Biochemist: Which surface of the target, a bacterial mRNA interferase, does this minibinder cover?

Target: MKKDYRLWHDTKTKLNDADGRALFHEREIWWCALGSNVGFEQDGSGELFTRPVVILTKFNLDVCLVVPLTAKIKEGKYYHPVGDASGRDSVAILSQIRLVDRKRLAAKIATLEQKRYQQLLRAVVKACFPALQK

Starting binder: MSAEEAIKEAKEYLELIEKGKGSERTDAKFLALVIVAALMGAEKEAEKLLIKYEKIKEELEKQ

Predicted structure:
């Protein structure tokens, strides 16, 4: 699997140096610069290394927990359908949740319906925080 | 936000849910705070709140 880490390094440097001030909220769907990562870690695509994500939780003005979306048909413990609010029928990849700085948030796409957001949060708890079950 | 703040706020939302004053937004806020608390190291407290939440939701469905 060949990844363009040098181009991502340049992009990451520009993101870090930029005066990023995106105002983001939970339940929003954003293009997020996930970059080029290692192995099966979720990457972004294109020249900006972006992928749609749902903002799950907000820690402060700068940092949030996100879950990447895919338009590919996927089923299983770590895949949760979220509907088409991103512009395409999408599935959240629960195993790929991660913390990101708001500087990675490029553009807002939409806001997930409240009921779908609640269901997504329950799915994250079940799949990613099994110690909280029982 | 600290684990203590997340737990305190989660308890407030849980009280609303217990009194039948909750909504889908209230449930989502509660769950989001439980996740934050767990990530910040308050797993046992987050687990206790989630267990109570599930029991409350079961009781509300009987009505």
């Amino acid at each position: 699997m060949k990844k363009d880490y040098r181009l991502w390094h340049d992009t990451k440097t520009k993101l870090n140096d930029a005066d990023g001030r995106a105002l983001f909220h939970e339940r929003e769907i954003w293009w997020c610069a996930l970059g080029s990562n290692v192995g099966f870690e979720q990457d972004g695509s294109g020249e900006l290394f972006t992928r749609p994500v749902v903002i799950l939780t907000k820690f402060n003005l700068d940092v949030c927990l996100v879950v990447p979306l895919t338009a590919k048909i996927k089923e299983g413990k770590y895949y949760h359908p979220v509907g088409d609010a991103s512009g395409r029928d999408s599935v959240a990849i629960l195993s790929q949740i991660r913390l990101v700085d708001r500087k990675r948030l490029a553009a807002k796409i939409a806001t997930l319906e409240q009921k779908r957001y609640q269901q997504l949060l329950r799915a994250v708890v079940k799949a990613c925080f099994p110690a909280l079950q029982k | 936000m600290s684990a203590e703040e997340a737990i305190k706020e989660a308890k407030e939302y849980l009280e609303l849910i217990e009194k039948g004053k909750g909504s889908e937004r209230t449930d989502a806020k509660f769950l989001a705070l439980v996740i934050v608390a767990a990530l910040m190291g308050a797993e046992k407290e987050a687990e206790k709140l989630l267990i109570k939440y599930e029991k409350i939701k079961e009781e509300l469905e009987k009505q």

Structural biologist: It covers a helical stretch near the C-terminus and the neighbouring strands, mainly using its second and third helices. The target offers hydrophobic Phe59, Leu121, Val125, Phe129 and Leu132, alongside polar Gln114, Gln118 and Arg122. All structures and effects on binding here are computed, not measured.

Biochemist: What happens in the first trial, p.Tyr53His?

Structural biologist: Binder Tyr53, in helix 3, hydrogen-bonds to target Arg122. The substitution is predicted to weaken binding. No reliable pose emerges, but histidine may be too short to keep that bond.

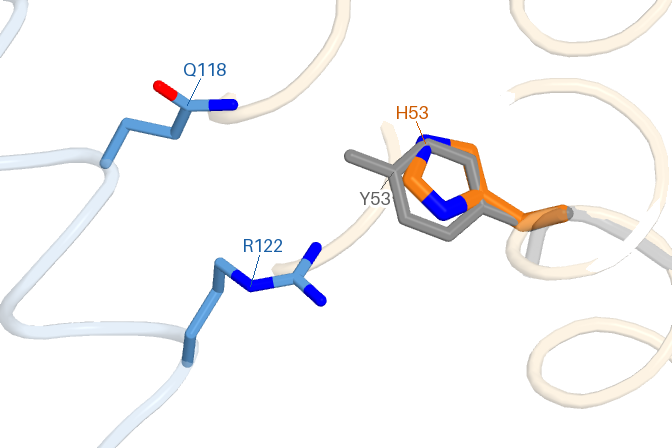
p.Tyr53His overlaid on the earlier pose, with the old side chain gray, the new one orange, and target Gln118 and Arg122 blue. Throughout, dashed lines are the polar contacts of just the one model drawn; the description keeps to bonds found in a majority of the models.

Biochemist: And p.Ile35Val, in helix 2?

Structural biologist: Ile35 rests against target Thr57, Val125 and Phe129. Predicted affinity is lower with valine. Its placement is uncertain, though losing a carbon probably underfills this largely hydrophobic patch.

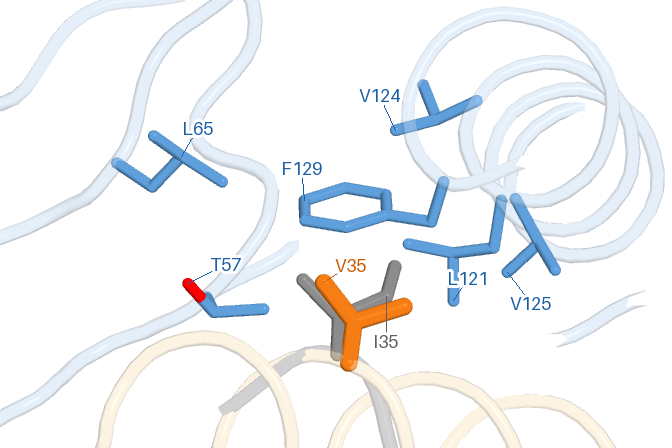
p.Ile35Val overlaid on the earlier pose, near target Thr57, Val125 and Phe129.

Biochemist: What about p.Glu54Thr?

Structural biologist: Glu54, in helix 3, forms a salt bridge with target Arg122. The variant is predicted to bind worse. Its contacts are unresolved, but a short, neutral threonine would forfeit the charge pairing.

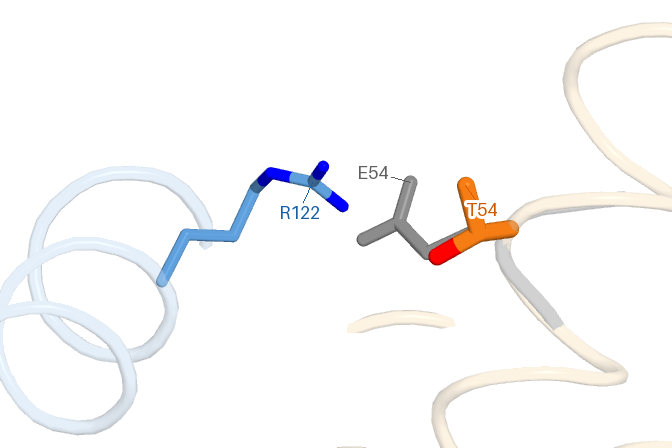
p.Glu54Thr overlaid on the earlier pose, beside target Arg122.

Biochemist: How does p.Ala28Asn fare?

Structural biologist: Ala28, in helix 2, touches target Tyr117 and Gln118. The substitution is predicted to strengthen binding greatly, so this becomes the incumbent, the design that subsequent substitutions build on. Asparagine keeps those contacts and hydrogen-bonds to target Gln118 and to both the side chain and backbone of Gln114. These bonds likely outweigh the contacts lost by binder Asp27 and Leu50.

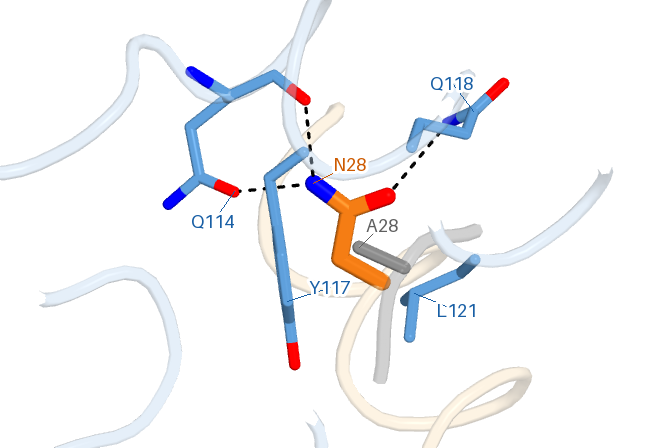
p.Ala28Asn among target Gln114, Tyr117, Gln118 and Leu121.

Biochemist: What does p.Ile35Val do with Asn28 present?

Structural biologist: Ile35 still meets target Thr57, Val125 and Phe129, and valine is again predicted to impair binding. The pose shifts, putting it against target Val124, Val125 and Cys128. Binder Met1 loses its hydrogen bond to target Phe59, and Asn28 its bonds to target Gln114, suggesting that repacking here disturbs distant anchors.

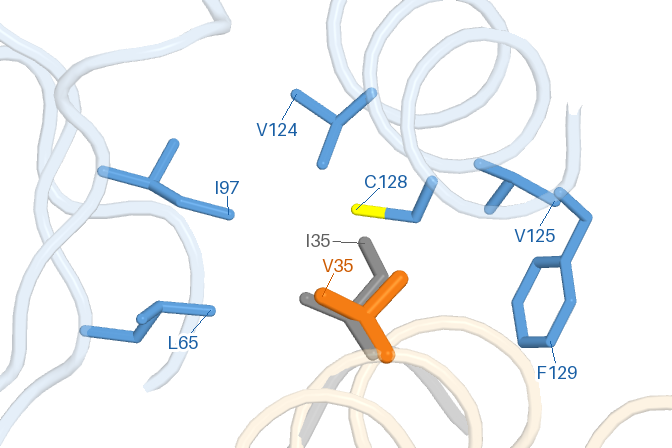
p.Ile35Val near target Val124, Val125 and Cys128, with the old binder overlaid on the new pose.

Biochemist: And p.Leu31His?

Structural biologist: Leu31, in helix 2, lies against target Gln118 and Leu121. Predicted affinity is far lower, and the variant has no dependable pose. A polar ring probably matches the target's leucine poorly.

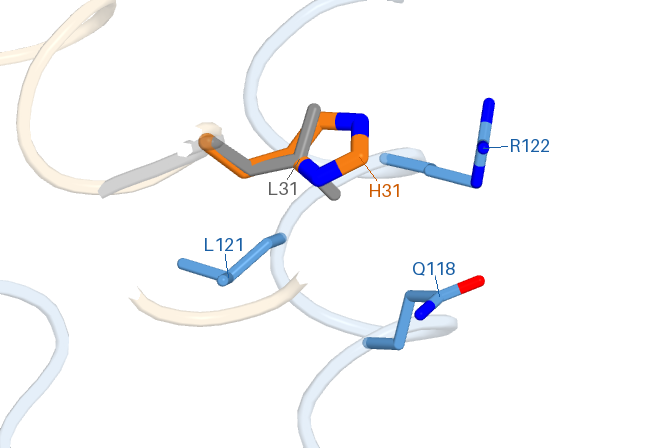
p.Leu31His overlaid on the earlier pose, near target Gln118, Leu121 and Arg122.

Biochemist: What comes of p.Leu39Ile?

Structural biologist: Leu39, in helix 2, contacts target Phe59 and Phe129. The modelled interface improves, and Ile39 joins Asn28 in the incumbent. Isoleucine keeps both aromatic partners and also reaches target Leu65, while binder Leu50 regains target Leu132. Its different branching seems to fit this hydrophobic cluster more closely.

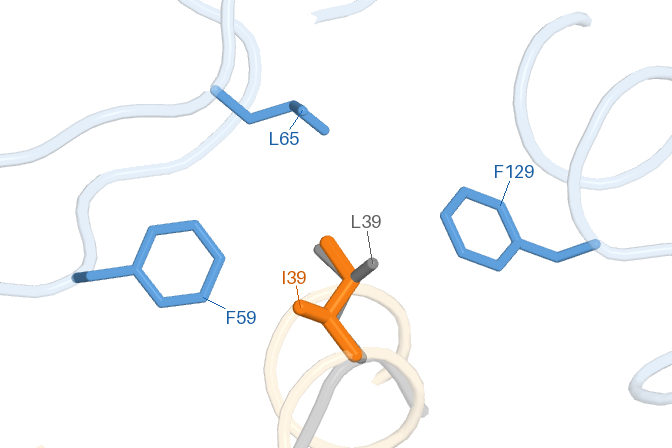
p.Leu39Ile among target Phe59, Leu65 and Phe129.

Biochemist: How about p.Ala32Gly?

Structural biologist: Ala32, in helix 2, only grazes target Glu26, Leu56, Thr57, Tyr117 and Leu121. The variant is predicted to bind much worse and cannot be placed with confidence. Such light contacts hardly explain that; glycine's flexibility may destabilize the helix.

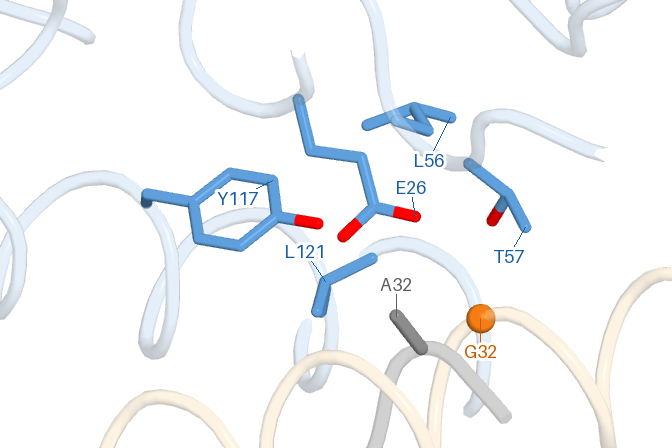
p.Ala32Gly near target Glu26, Leu56, Thr57, Tyr117 and Leu121.

Biochemist: And p.Glu43Gln, in helix 3?

Structural biologist: Glu43 leans on target Ala131. The modelled interface deteriorates sharply. Glutamine hydrogen-bonds to the backbone of target Cys128 and touches Phe129, but binder Leu31, Ile35 and Ala38 lose target Gln118, Phe129 and Leu132, respectively. That rearrangement may cost more than the new contacts provide.

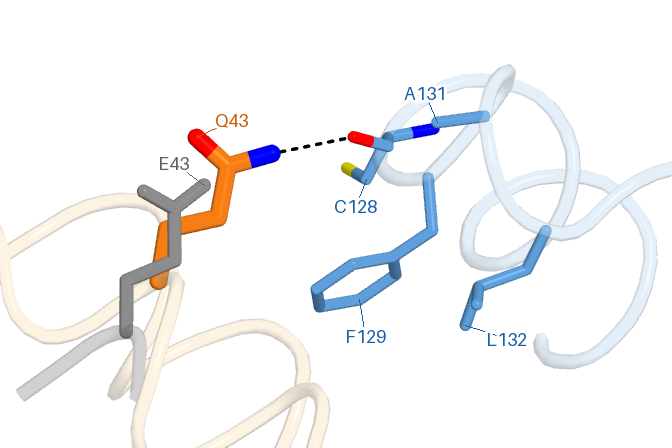
p.Glu43Gln beside target Cys128, Phe129, Ala131 and Leu132.

Biochemist: What does p.Ala46Gly do?

Structural biologist: Ala46, in helix 3, just brushes target Leu132. The substitution is predicted to weaken binding greatly. Glycine brushes the same residue, but binder Ile35 loses target Phe129 and binder Met40 loses target Phe59. A less stable helix could be responsible.

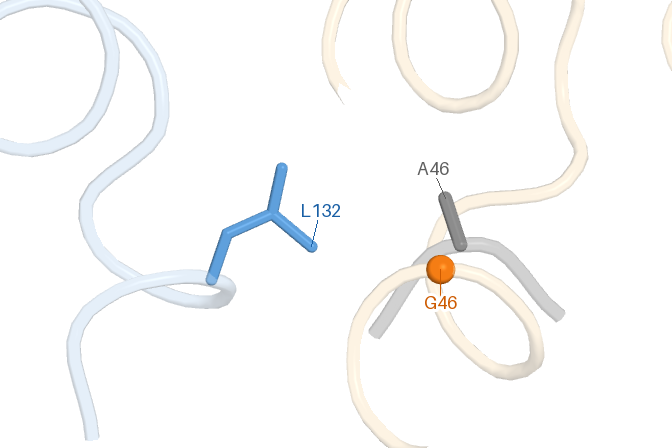
p.Ala46Gly beside target Leu132.

Biochemist: How does the p.Asn28Gln trial turn out?

Structural biologist: Asn28 hydrogen-bonds to target Gln114 and Gln118 and touches Tyr117. With glutamine, predicted affinity is much lower. The pose is uncertain, but the extra methylene plausibly pushes the amide out of position.

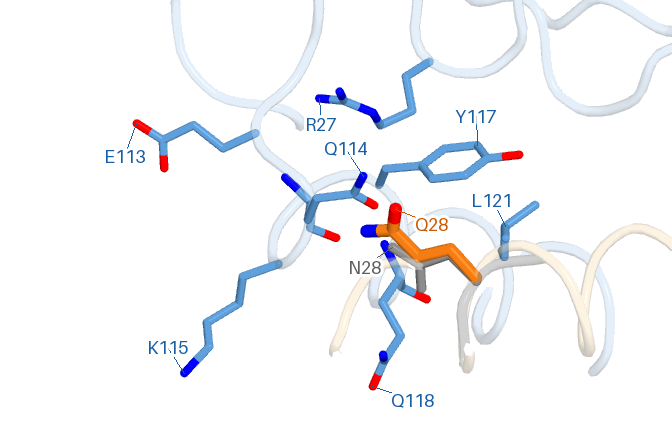
p.Asn28Gln overlaid on the earlier pose, near target Gln114, Tyr117 and Gln118.

Biochemist: And p.Met1Asp?

Structural biologist: Met1, in the N-terminal loop, shares a backbone-to-backbone hydrogen bond with target Phe59. Aspartate is predicted to impair binding severely and makes no lasting target contact. It has the same backbone, so the cause is unclear; perhaps its charge is unwelcome near phenylalanine.

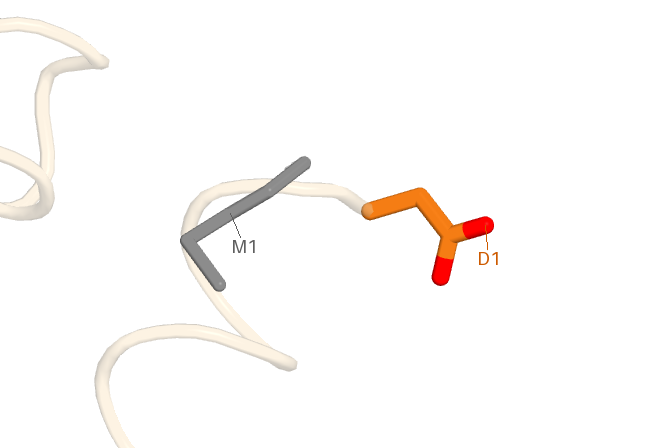
p.Met1Asp, with the old binder overlaid on the new pose and no target residue close enough to draw.

Biochemist: What about p.Asn28Asp?

Structural biologist: Asn28's partners include target Gln118 and the backbone of Gln114. This variant is predicted to bind far worse, with no trustworthy pose. Aspartate is similar in size but charged, and lacks the amide's hydrogen-bond donor, which the site probably needs.

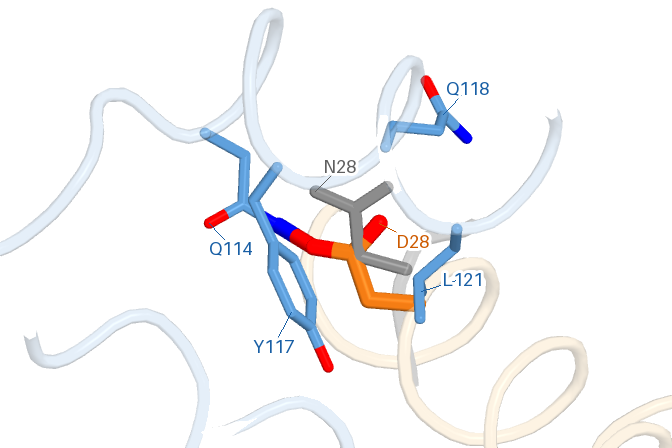
p.Asn28Asp among target Gln114, Tyr117, Gln118 and Leu121.

Biochemist: How does p.Ala32Val fare?

Structural biologist: Ala32 has only glancing contacts, including target Thr57 and Leu121. The modelled interface deteriorates markedly. Valine presses on both, but binder Met1 and Ile39 lose target Phe59, and binder Ile35 loses target Thr57. Since glycine also fares poorly, alanine may offer the best balance of small size and helix stability.

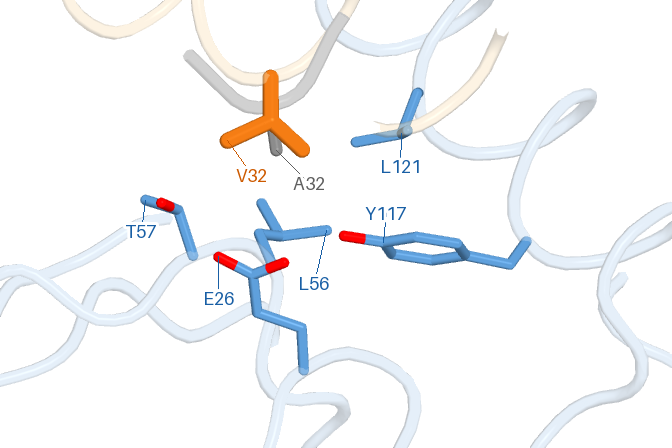
p.Ala32Val near target Thr57 and Leu121.

Biochemist: And p.Glu43Met?

Structural biologist: Glu43 sits against target Ala131, and predicted affinity is far lower with methionine. The new side chain meets target Phe129. Despite gains elsewhere, binder Leu31, Ile35 and Ala38 lose the same contacts as with glutamine, so both neutral replacements may intrude on the existing packing.

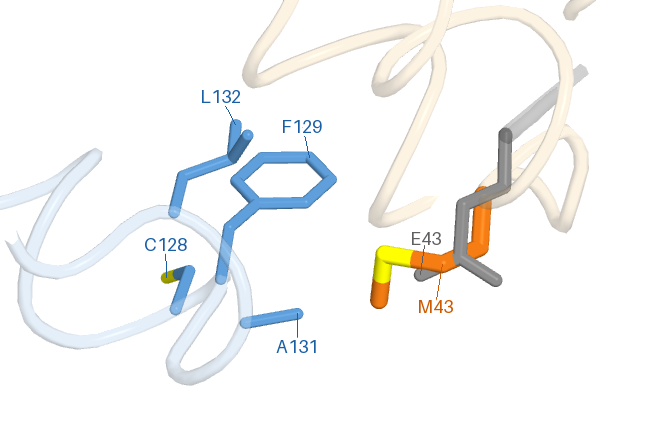
p.Glu43Met beside target Cys128, Phe129, Ala131 and Leu132.

Biochemist: What follows from p.Met40Arg?

Structural biologist: Met40, in helix 2, rests on target Phe59. Arginine is predicted to weaken binding. It touches the same ring, so the contacts don't explain the difference, though a charge may suit this hydrophobic spot less well.

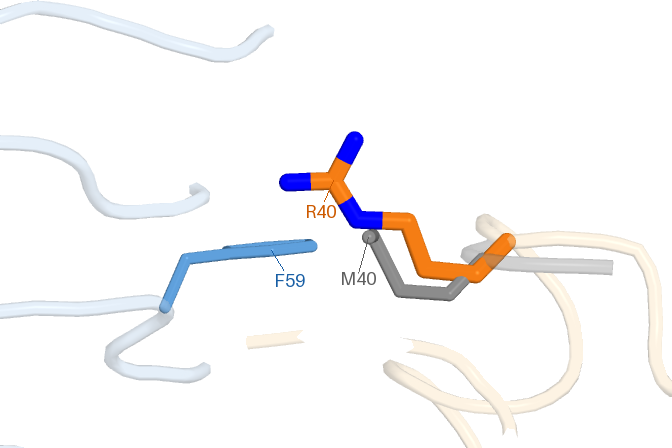
p.Met40Arg beside target Phe59.

Biochemist: How about p.Tyr53Asp?

Structural biologist: Tyr53 hydrogen-bonds to target Arg122. The substitution is predicted to impair binding greatly. Aspartate scarcely reaches that arginine, binder Lys57 brings a like charge close to it, and several packing contacts disappear. As with histidine, insufficient reach is a likely problem.

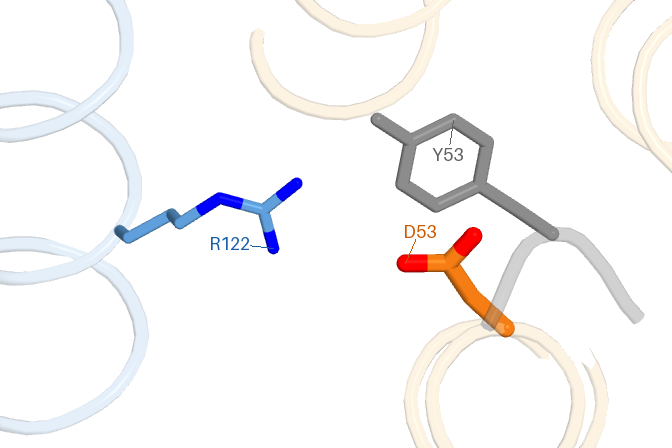
p.Tyr53Asp beside target Arg122.

Biochemist: And p.Val36His?

Structural biologist: Val36, in helix 2, nestles against target Thr57 and Phe59. The variant is predicted to bind much worse. Its position is unresolved, but histidine is probably too bulky and polar for that space.

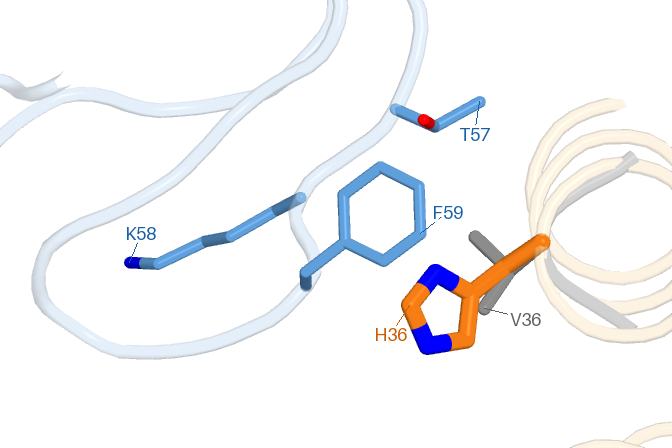
p.Val36His overlaid on the earlier pose, near target Thr57, Lys58 and Phe59.

Biochemist: Which design is best overall?

Structural biologist: The incumbent carrying p.Ala28Asn and p.Leu39Ile. It is predicted to bind far better than the starting design, and its interface is modelled with confidence.

Final binder: MSAEEAIKEAKEYLELIEKGKGSERTDNKFLALVIVAAIMGAEKEAEKLLIKYEKIKEELEKQ

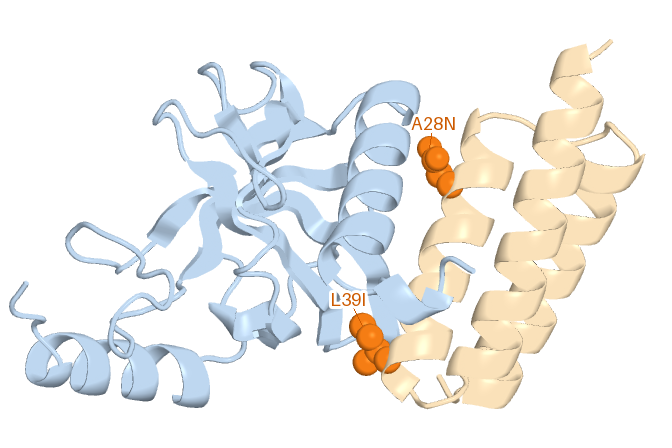
The final complex, with the target pale blue, the binder pale orange, and the p.Ala28Asn and p.Leu39Ile side chains as orange spheres.

Biochemist: So what does this target want from a binder?

Structural biologist: The predictions favor a closely fitted hydrophobic face on helix 2. Binder Leu31, Ile35, Val36, Ile39 and Met40 together cover target Thr57, Phe59, Leu65, Leu121, Val125 and Phe129, and shape matters down to a single carbon or branch point.

Around that face, they favor polar groups with suitable reach: the short, neutral amide of binder Asn28 for target Gln114 and Gln118, and binder Tyr53 and Glu54 for target Arg122. The best model also keeps binder Met1's backbone bond to target Phe59, binder Glu43 against target Ala131, and a salt bridge, untested here, from binder Lys29 to target Glu26.

On the binder, they disfavor glycine at 32 or 46, extra bulk at 32, histidine or arginine on the hydrophobic face, a longer or acidic residue at 28, aspartate at 1, and shorter side chains at 53 or 54. They also disfavor new contacts that come at the expense of established packing, as with glutamine or methionine at 43.